Nanobody design against a bacterial clan AA aspartic protease

A phenylalanine on a strand sat at the centre of the site on this bacterial clan AA aspartic protease, with valines and prolines around it and two glutamates to one side. Every structure and every effect on binding described here came from computation, not experiment.

Target sequence: MGRVVASVTIANVASSERLRCDALVDTGASYMTLPLAWRERLGELETVRTVVELETATQEVRKGEVCGPVRIEIEGFAPVFSEVLFVEMTPEEGQYEPLLGYIVLEQSQATVDPLGQRLIHVKRMDLKRGCEGRKMGR

Starting nanobody, 114 residues: QVQLVESGGGLVQAGGSLRLSCAASGSIGRIYLRGWYRQAPGKQRELVAAIVNGVRILYADSVKGRFTLSRDNAKNTVYLQMNSLKPEDTAVYYCNVQPEGDYWGQGTQVTVSS

Co-folded model of the target and the binder:
């Protein structure tokens, strides 16, 4: 599976602070994950919980803070309200690599296109037909 | 599409109380913010209180302990109970639903006299 990168805007709900970044789509990650160095750019956010995460490739233990709520918009998808995980990140060649995890992907009804290596919308045709009750013999 | 109907603003003496109501008609998506913002003359609009995703309630620090956001799901209505009002609470209060359509009410004036 090649790298899939998405443009994401993250905004504070209570103030005008926001940031835009390119995030690596990583369905192995739960949260939208940002470098701790960026926390001030989003203004004041409430810490919801503290988490500890082991990175399997390096065997490093990382602590982080889940903060929110924030408004998150993946370019091309409807905005959602969610949480972000801030962790210490070591930048590579001066660049951080934020992660777009499965929670926001599922909230946005986004999935990875197996052919195009991009995000696509989850198919919704059955949902539109469900405005009436389900009386069919299924 | 959502339509919002607000009520409950007015003039009140400092230390008094008001209750704002915002009834929504139409369907609100399951991933939403619904609540109240306010704007005083010459200031930016600020969050007062909101329900996020139907479960999490936020309050601005300036109103915690004095204002209470509640809802009546049967009437599709949110209420803002404002107690111990201060002159600095004077503003136009707007009901808001986000993100789809980013719907706003017409605004209701709250004036707190000393």
């Amino acid at each position: 599976m090649g790298r899939v990168v998405a443009s994401v805007t993250i905004a504070n709900v209570a103030s005008s602070e926001r940031l835009r970044c390119d995030a690596l789509v990583d369905t192995g990650a739960s949260y939208m994950t940002l470098p701790l160095a960026w926390r001030e750019r989003l203004g004041e956010l409430e810490t919801v919980r503290t988490v500890v995460e082991l990175e399997t490739a390096t065997q490093e233990v990382r602590k982080g803070e889940v903060c929110g709520p924030v408004r998150i918009e993946i370019e091309g998808f409807a905005p959602v309200f969610s949480e972000v995980l801030f962790v210490e990140m070591t930048p590579e060649e001066g660049q951080y690599e934020p992660l777009l995890g499965y929670i926001v992907l599922e909230q946005s009804q986004a999935t990875v296109d197996p052919l195009g290596q991009r995000l696509i919308h989850v198919k919704r045709m059955d949902l539109k037909r469900g405005c009436e009750g389900r009386k069919m013999g299924r | 599409q959502v339509q919002l109907v607000e009520s409950g603003g007015g003039l009140v003496q400092a230390g008094g109380s008001l209750r704002l109501s915002c009834a929504a008609s139409g369907s609100i998506g399951r991933i939403y913010l619904r609540g109240w913002y306010r704007q005083a003359p010459g200031k930016q609009r600020e969050l007062v209180a909101a329900i996020v995703n139907g479960v999490r309630i936020l309050y601005a620090d300036s109103v915690k302990g004095r204002f209470t956001l509640s809802r009546d799901n049967a009437k599709n209505t949110v209420y803002l109970q404002m107690n111990s009002l201060k002159p600095e609470d004077t503003a136009v209060y707007y009901c808001n639903v986000q993100p789809e359509g980013d719907y706003w009410g017409q605004g209701t004036q709250v004036t707190v006299s000393s």

Residues were numbered sequentially along each chain, not by an antibody scheme. At the start, binder I31 and L33 (CDR1), V52 and N53 (CDR2), and Q98 and P99 (CDR3) surrounded that phenylalanine, target F81. Binder R56 (CDR2) paired with target E46 and E83.

I31V/L58Q was evaluated for its effect on binding, and the prediction was strongly unfavorable. Binder I31 had rested against target V80, F81 and Q107, and L58 in CDR2 against target P69. The mutant could not be placed reliably on the target, so neither the smaller valine nor the polar glutamine could be singled out. The starting design stayed the running best.

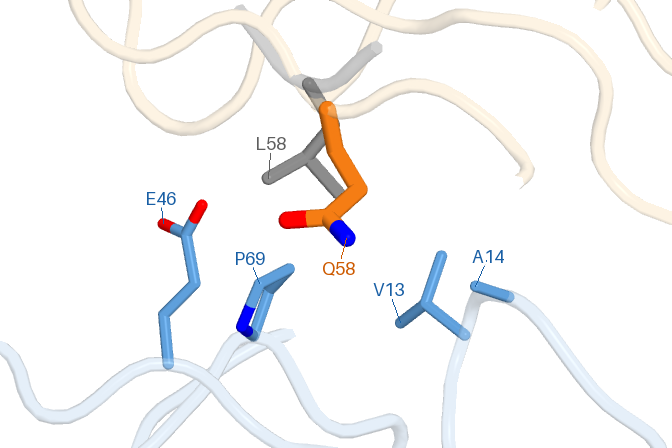
L58Q near target E46 and P69, with the old side chain gray, the new one orange and target residues blue. The close-ups each come from a single predicted structure, whose polar contacts are dashed; the discussion ignores those that don't recur across predictions.

Introducing I31N increased predicted affinity, making this the running best. The asparagine stayed against target V80 but gave up the isoleucine's contacts with F81 and Q107. Lost packing did not explain a gain; perhaps this position suited a polar side chain that did not branch next to the backbone.

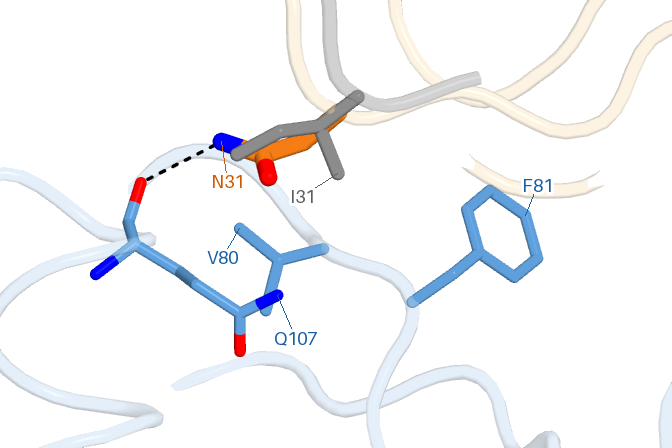
I31N beside target V80, F81 and Q107.

Under R56K/I57F/P99D, modelled affinity went up, and all three changes were carried forward. The lysine kept the salt bridge to target E46 and the contact with P69, but lost arginine's hydrogen bond to the G68 backbone. Binder position 57 in CDR2 made no lasting contact either way. The proline had lain against target P79 and F81, whereas the aspartate only grazed P79, and neighbouring binder E100 now met target A78. No one change could take the credit.

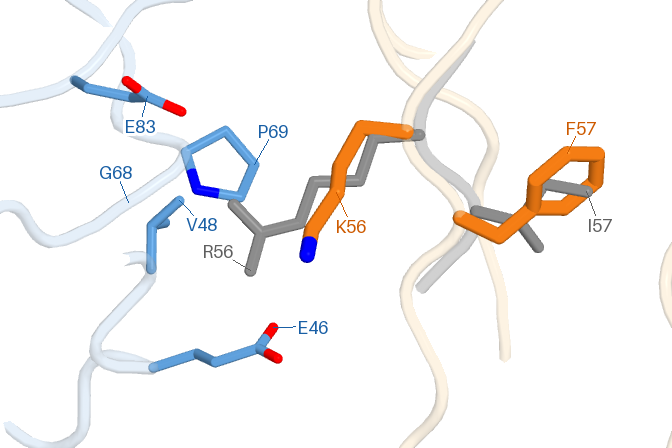
R56K and I57F with target E46, G68, P69 and E83.

With V52Y/D99F, the interaction was predicted to be disfavored, and the running best stood. The tyrosine preserved valine's packing against target P69 and F81 and hydrogen bonded to E83, while binder F99 only brushed the surface. The pose shifted, however: binder N53 traded the target F81 backbone for Q107, and binder K56 traded target E46 for E83. The added bulk may have displaced the binder from a better fit.

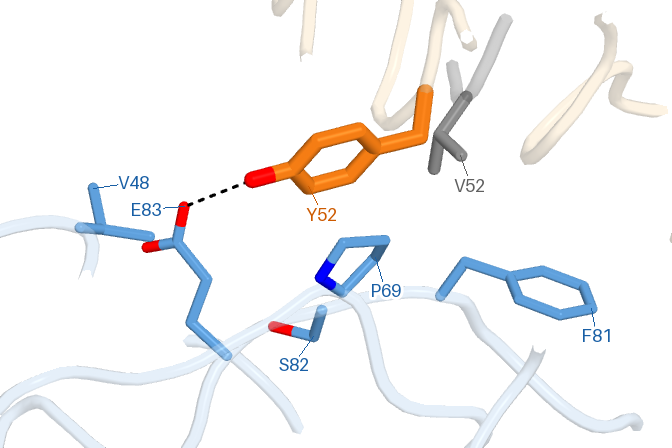
V52Y among target P69, F81 and E83.

Next came L33W/L58W/Q98Y, which badly hurt predicted binding and was dropped. Binder L33 had covered target V13 and F81, L58 had met target P69, and Q98 had leaned on target F81. Three large aromatic rings may have overcrowded this surface, but no trustworthy pose emerged to show it.

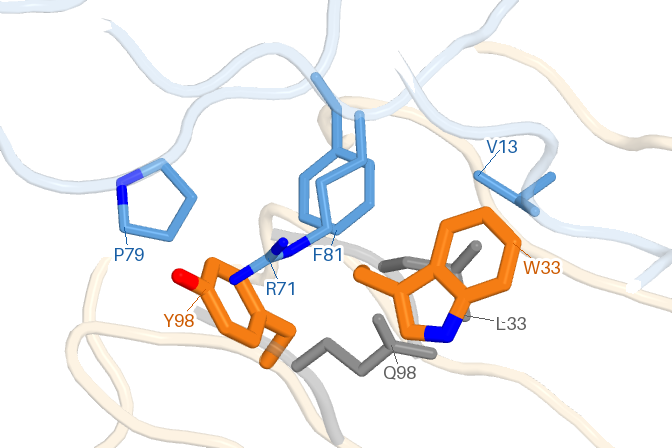
Q98Y and L33W laid onto the earlier design's pose, near target V13, R71, P79 and F81.

Y32N/K56R was evaluated, and the computed call was favorable, giving a new running best. Binder position 32 in CDR1 only skimmed target F81 before and after. The restored arginine gave up lysine's contact with target P69, but bridged both E46 and E83 and hydrogen bonded to the G68 backbone. Its broad guanidinium group, able to serve several partners, was a plausible cause, although the two changes were not separated.

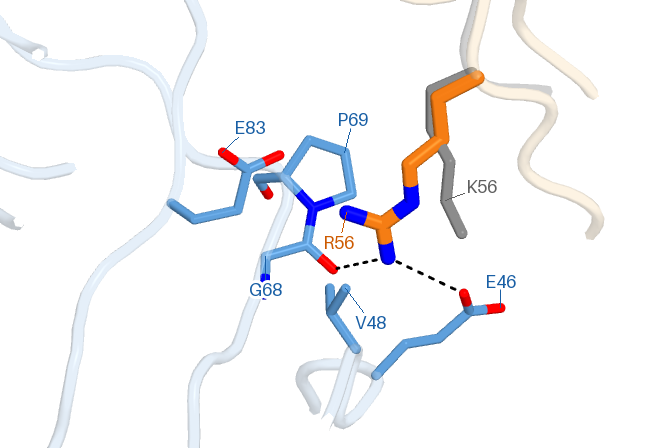
K56R with target E46, G68, P69 and E83.

Introducing L33P sharply decreased predicted affinity, and it was not kept. The leucine had packed against target V13 and F81, and the mutant had no dependable pose. Proline has less nonpolar reach and restricts the backbone, so either lost packing or a distorted CDR1 could have been responsible.

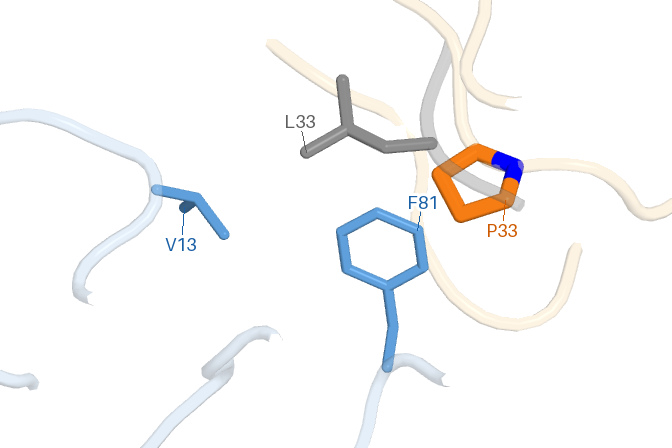
L33P laid onto the earlier design's pose, beside target V13 and F81.

Under R56I, modelled affinity went down, so the arginine stayed. Isoleucine touched target P69 but could replace neither the salt bridges to E46 and E83 nor the bond to G68. Binder D61 also came close to target E46. The acidic patch seemed to need a positive partner and had instead gained a like charge.

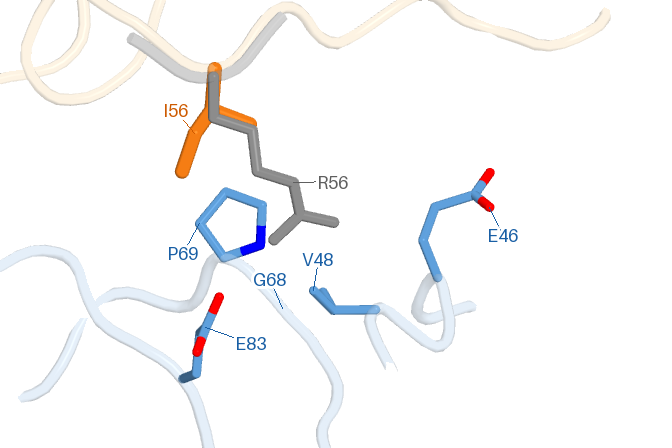
R56I with target E46, G68, P69 and E83.

With V52I/R56N, the interaction was expected to be disfavored, and the mutant was set aside. Isoleucine met target P69 and F81 just as valine had, while the short, neutral asparagine held none of arginine's contacts. That pointed to binder position 56 as the likelier cause, without clearing V52I.

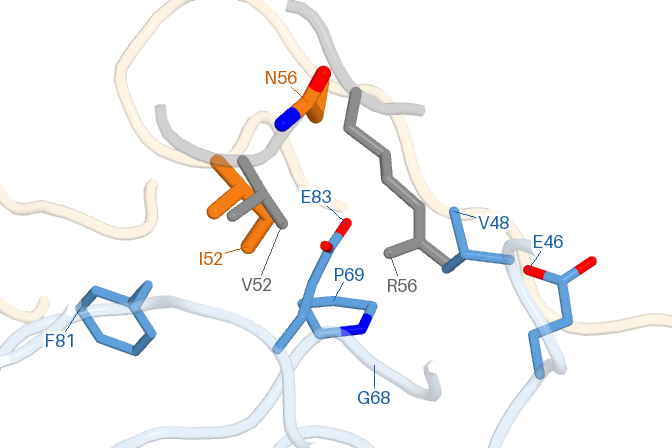
V52I and R56N near target E46, P69, F81 and E83.

The next mutant, L58I, made little difference to predicted binding, and the running best kept its leucine. Leucine had touched target E46 and P69, and isoleucine retained only P69. Aliphatic contact with the proline ring was apparently enough.

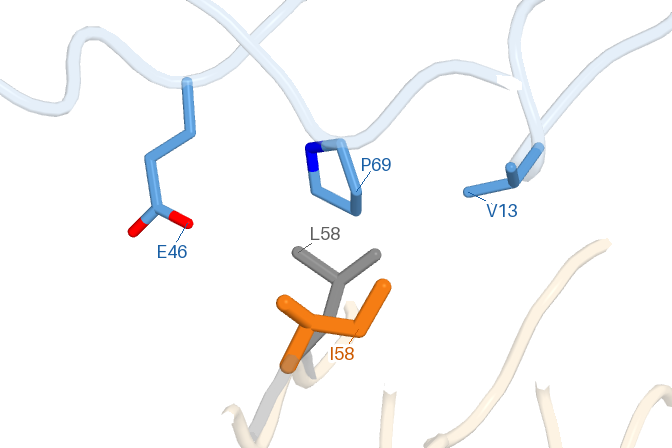
L58I beside target V13, E46 and P69.

V52L/R56F/E100S was evaluated, and the prediction was strongly unfavorable, so none of it was kept. The leucine still met target P69 and F81. The phenylalanine, however, lost arginine's salt bridges and hydrogen bond and found no stable partner, and the serine only grazed target A78 and P79 where glutamate had packed against A78. The losses at the two positions may have added up.

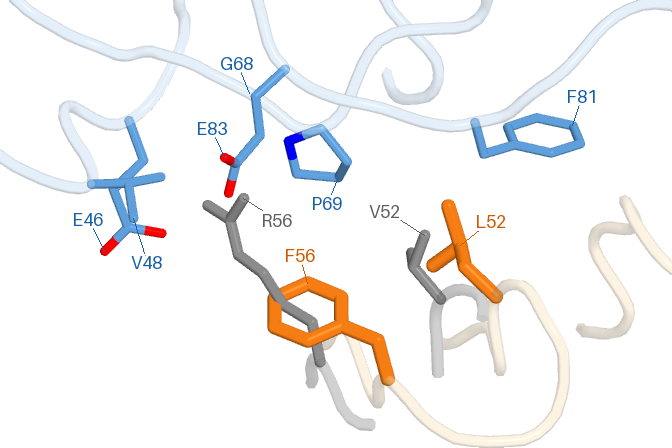
R56F and V52L near target E46, P69, F81 and E83.

Introducing N32R/L33R/L58F greatly decreased computed affinity, and the mutant, which had no reliable pose, was dropped. Binder N32 had been marginal to the interface, and L58 had rested on target E46 and P69. Placing a charge where binder L33 had covered nonpolar target V13 and F81 was a reasonable suspect, though an unproven one.

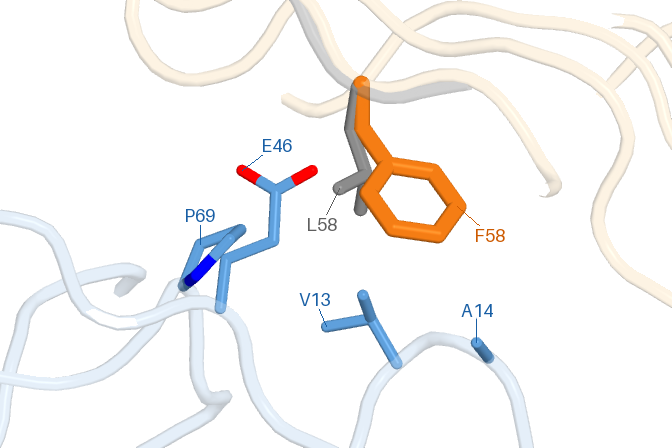
L58F laid onto the earlier design's pose, near target V13, A14, E46 and P69.

Under N31T/R56T/E100D, predicted affinity went far down, leaving the running best unchanged. Binder N31 had by now acquired a hydrogen bond to the target Q107 backbone; threonine stayed on V80 but bonded to the F81 backbone instead. Binder T56 offered only contact with target P69 in place of arginine's polar network, while D100 still met target A78. The two threonines therefore looked more costly than the aspartate.

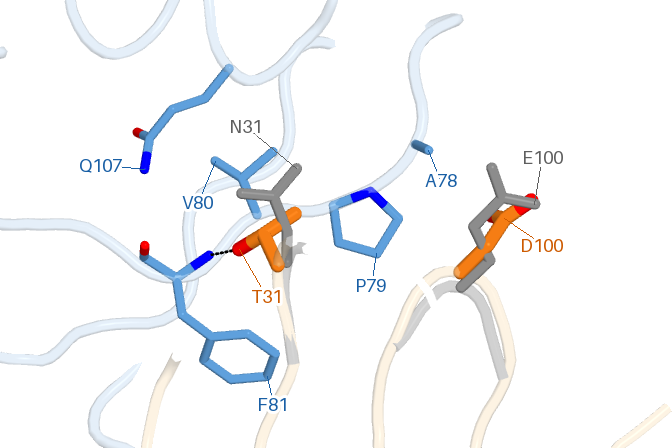
N31T and E100D with target A78, V80, F81 and Q107.

With D99L, the modelled interaction was disfavored, and the aspartate was retained. Both side chains only brushed target P79, so the local contacts did not explain the result. Elsewhere, binder N31 switched its hydrogen bond from the backbone of target Q107 to that of F81, possibly reflecting an indirect effect.

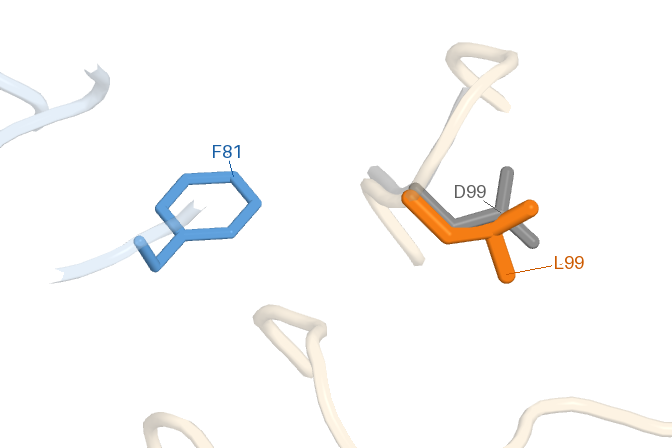
D99L near target F81.

Then came N32G/N53L/Q98L, which severely hurt predicted binding and was discarded. All three binder positions had adjoined target F81: N32 lightly, N53 through a hydrogen bond to its backbone, and Q98 by packing. A leucine side chain cannot hydrogen bond and glycine can loosen a loop, but without a credible pose the cause stayed open.

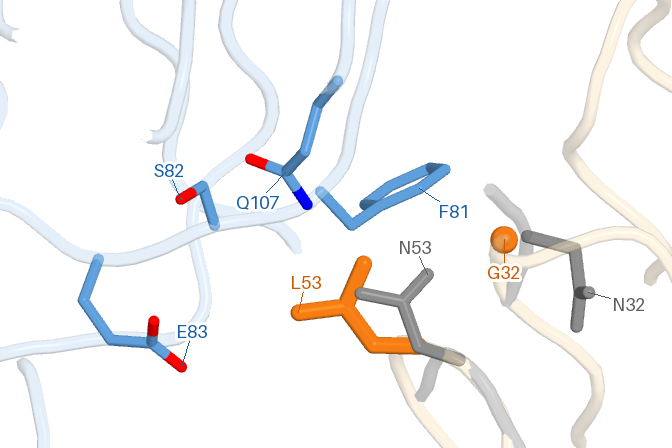
N53L and N32G laid onto the earlier design's pose, near target F81, S82, E83 and Q107.

D99Y was evaluated, and the computed call was neutral, so the running best held. The tyrosine lost aspartate's faint contact with target P79, and binder E100 came away from target A78. Neither contact appeared essential.

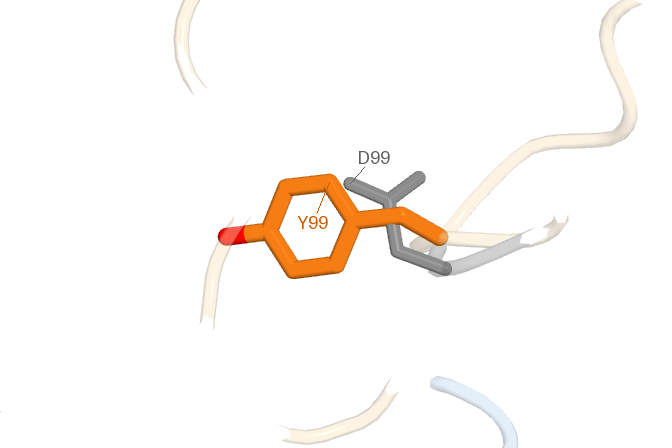
D99Y, with no target residue close enough to be drawn.

Introducing N31V steeply decreased predicted affinity, and the asparagine stayed. Valine still lay against target V80 but lost the hydrogen bond to the Q107 backbone. Together with the isoleucine and threonine results, this suggested that the position favored an amide over a beta-branched side chain.

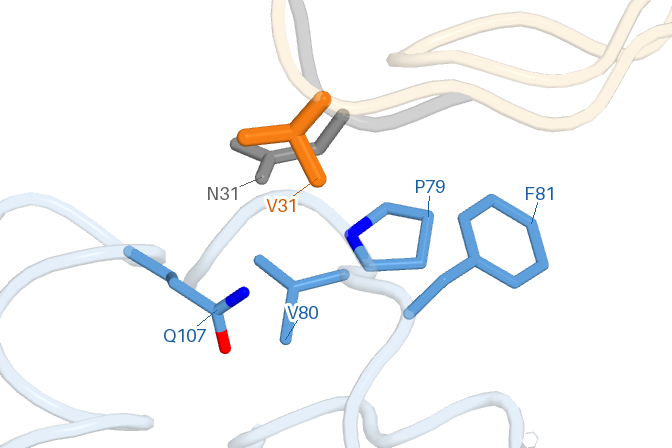
N31V beside target P79, V80, F81 and Q107.

The best design overall carried I31N/Y32N/I57F/P99D, with position 56 back at its original arginine. It was predicted to bind far better than the start, and its interface was modelled with confidence.

Final sequence: QVQLVESGGGLVQAGGSLRLSCAASGSIGRNNLRGWYRQAPGKQRELVAAIVNGVRFLYADSVKGRFTLSRDNAKNTVYLQMNSLKPEDTAVYYCNVQDEGDYWGQGTQVTVSS

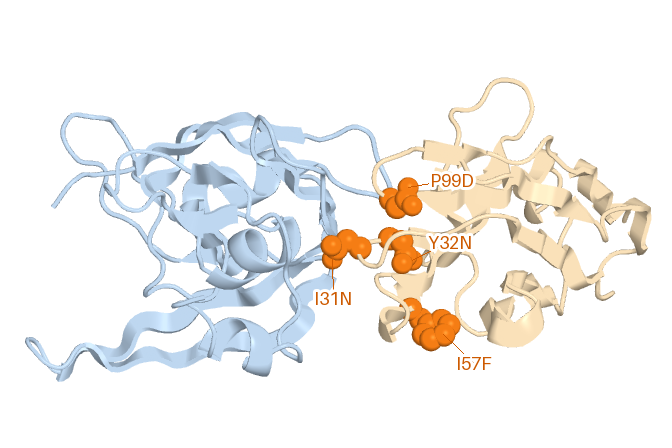
The whole final complex, with the target pale blue, the binder pale orange and side chains that differ from the start as orange spheres.

The predictions favored a nonpolar centre held by specific polar contacts. Single changes supported three binder residues most clearly: asparagine at 31, against target V80 and the Q107 backbone; leucine at 33, over target V13 and F81; and arginine at 56, joining target E46, E83 and the G68 backbone. Modest aliphatic side chains at binder 52 and 58 covered target P69, with leucine or isoleucine serving at 58, and binder N53 and Q98, never changed alone, engaged target F81. In the binder's untested framework, Y37 bonded to the target V13 backbone, L47 met target A14 and K64 paired with target E46.

The predictions argued against beta-branched residues at binder 31, proline at 33, uncharged residues at 56 and leucine at 99, although tyrosine was tolerated there. Aromatic rings at 33, 52 or 58 and a charge at 33 also looked worth avoiding, though that evidence came only from combined changes.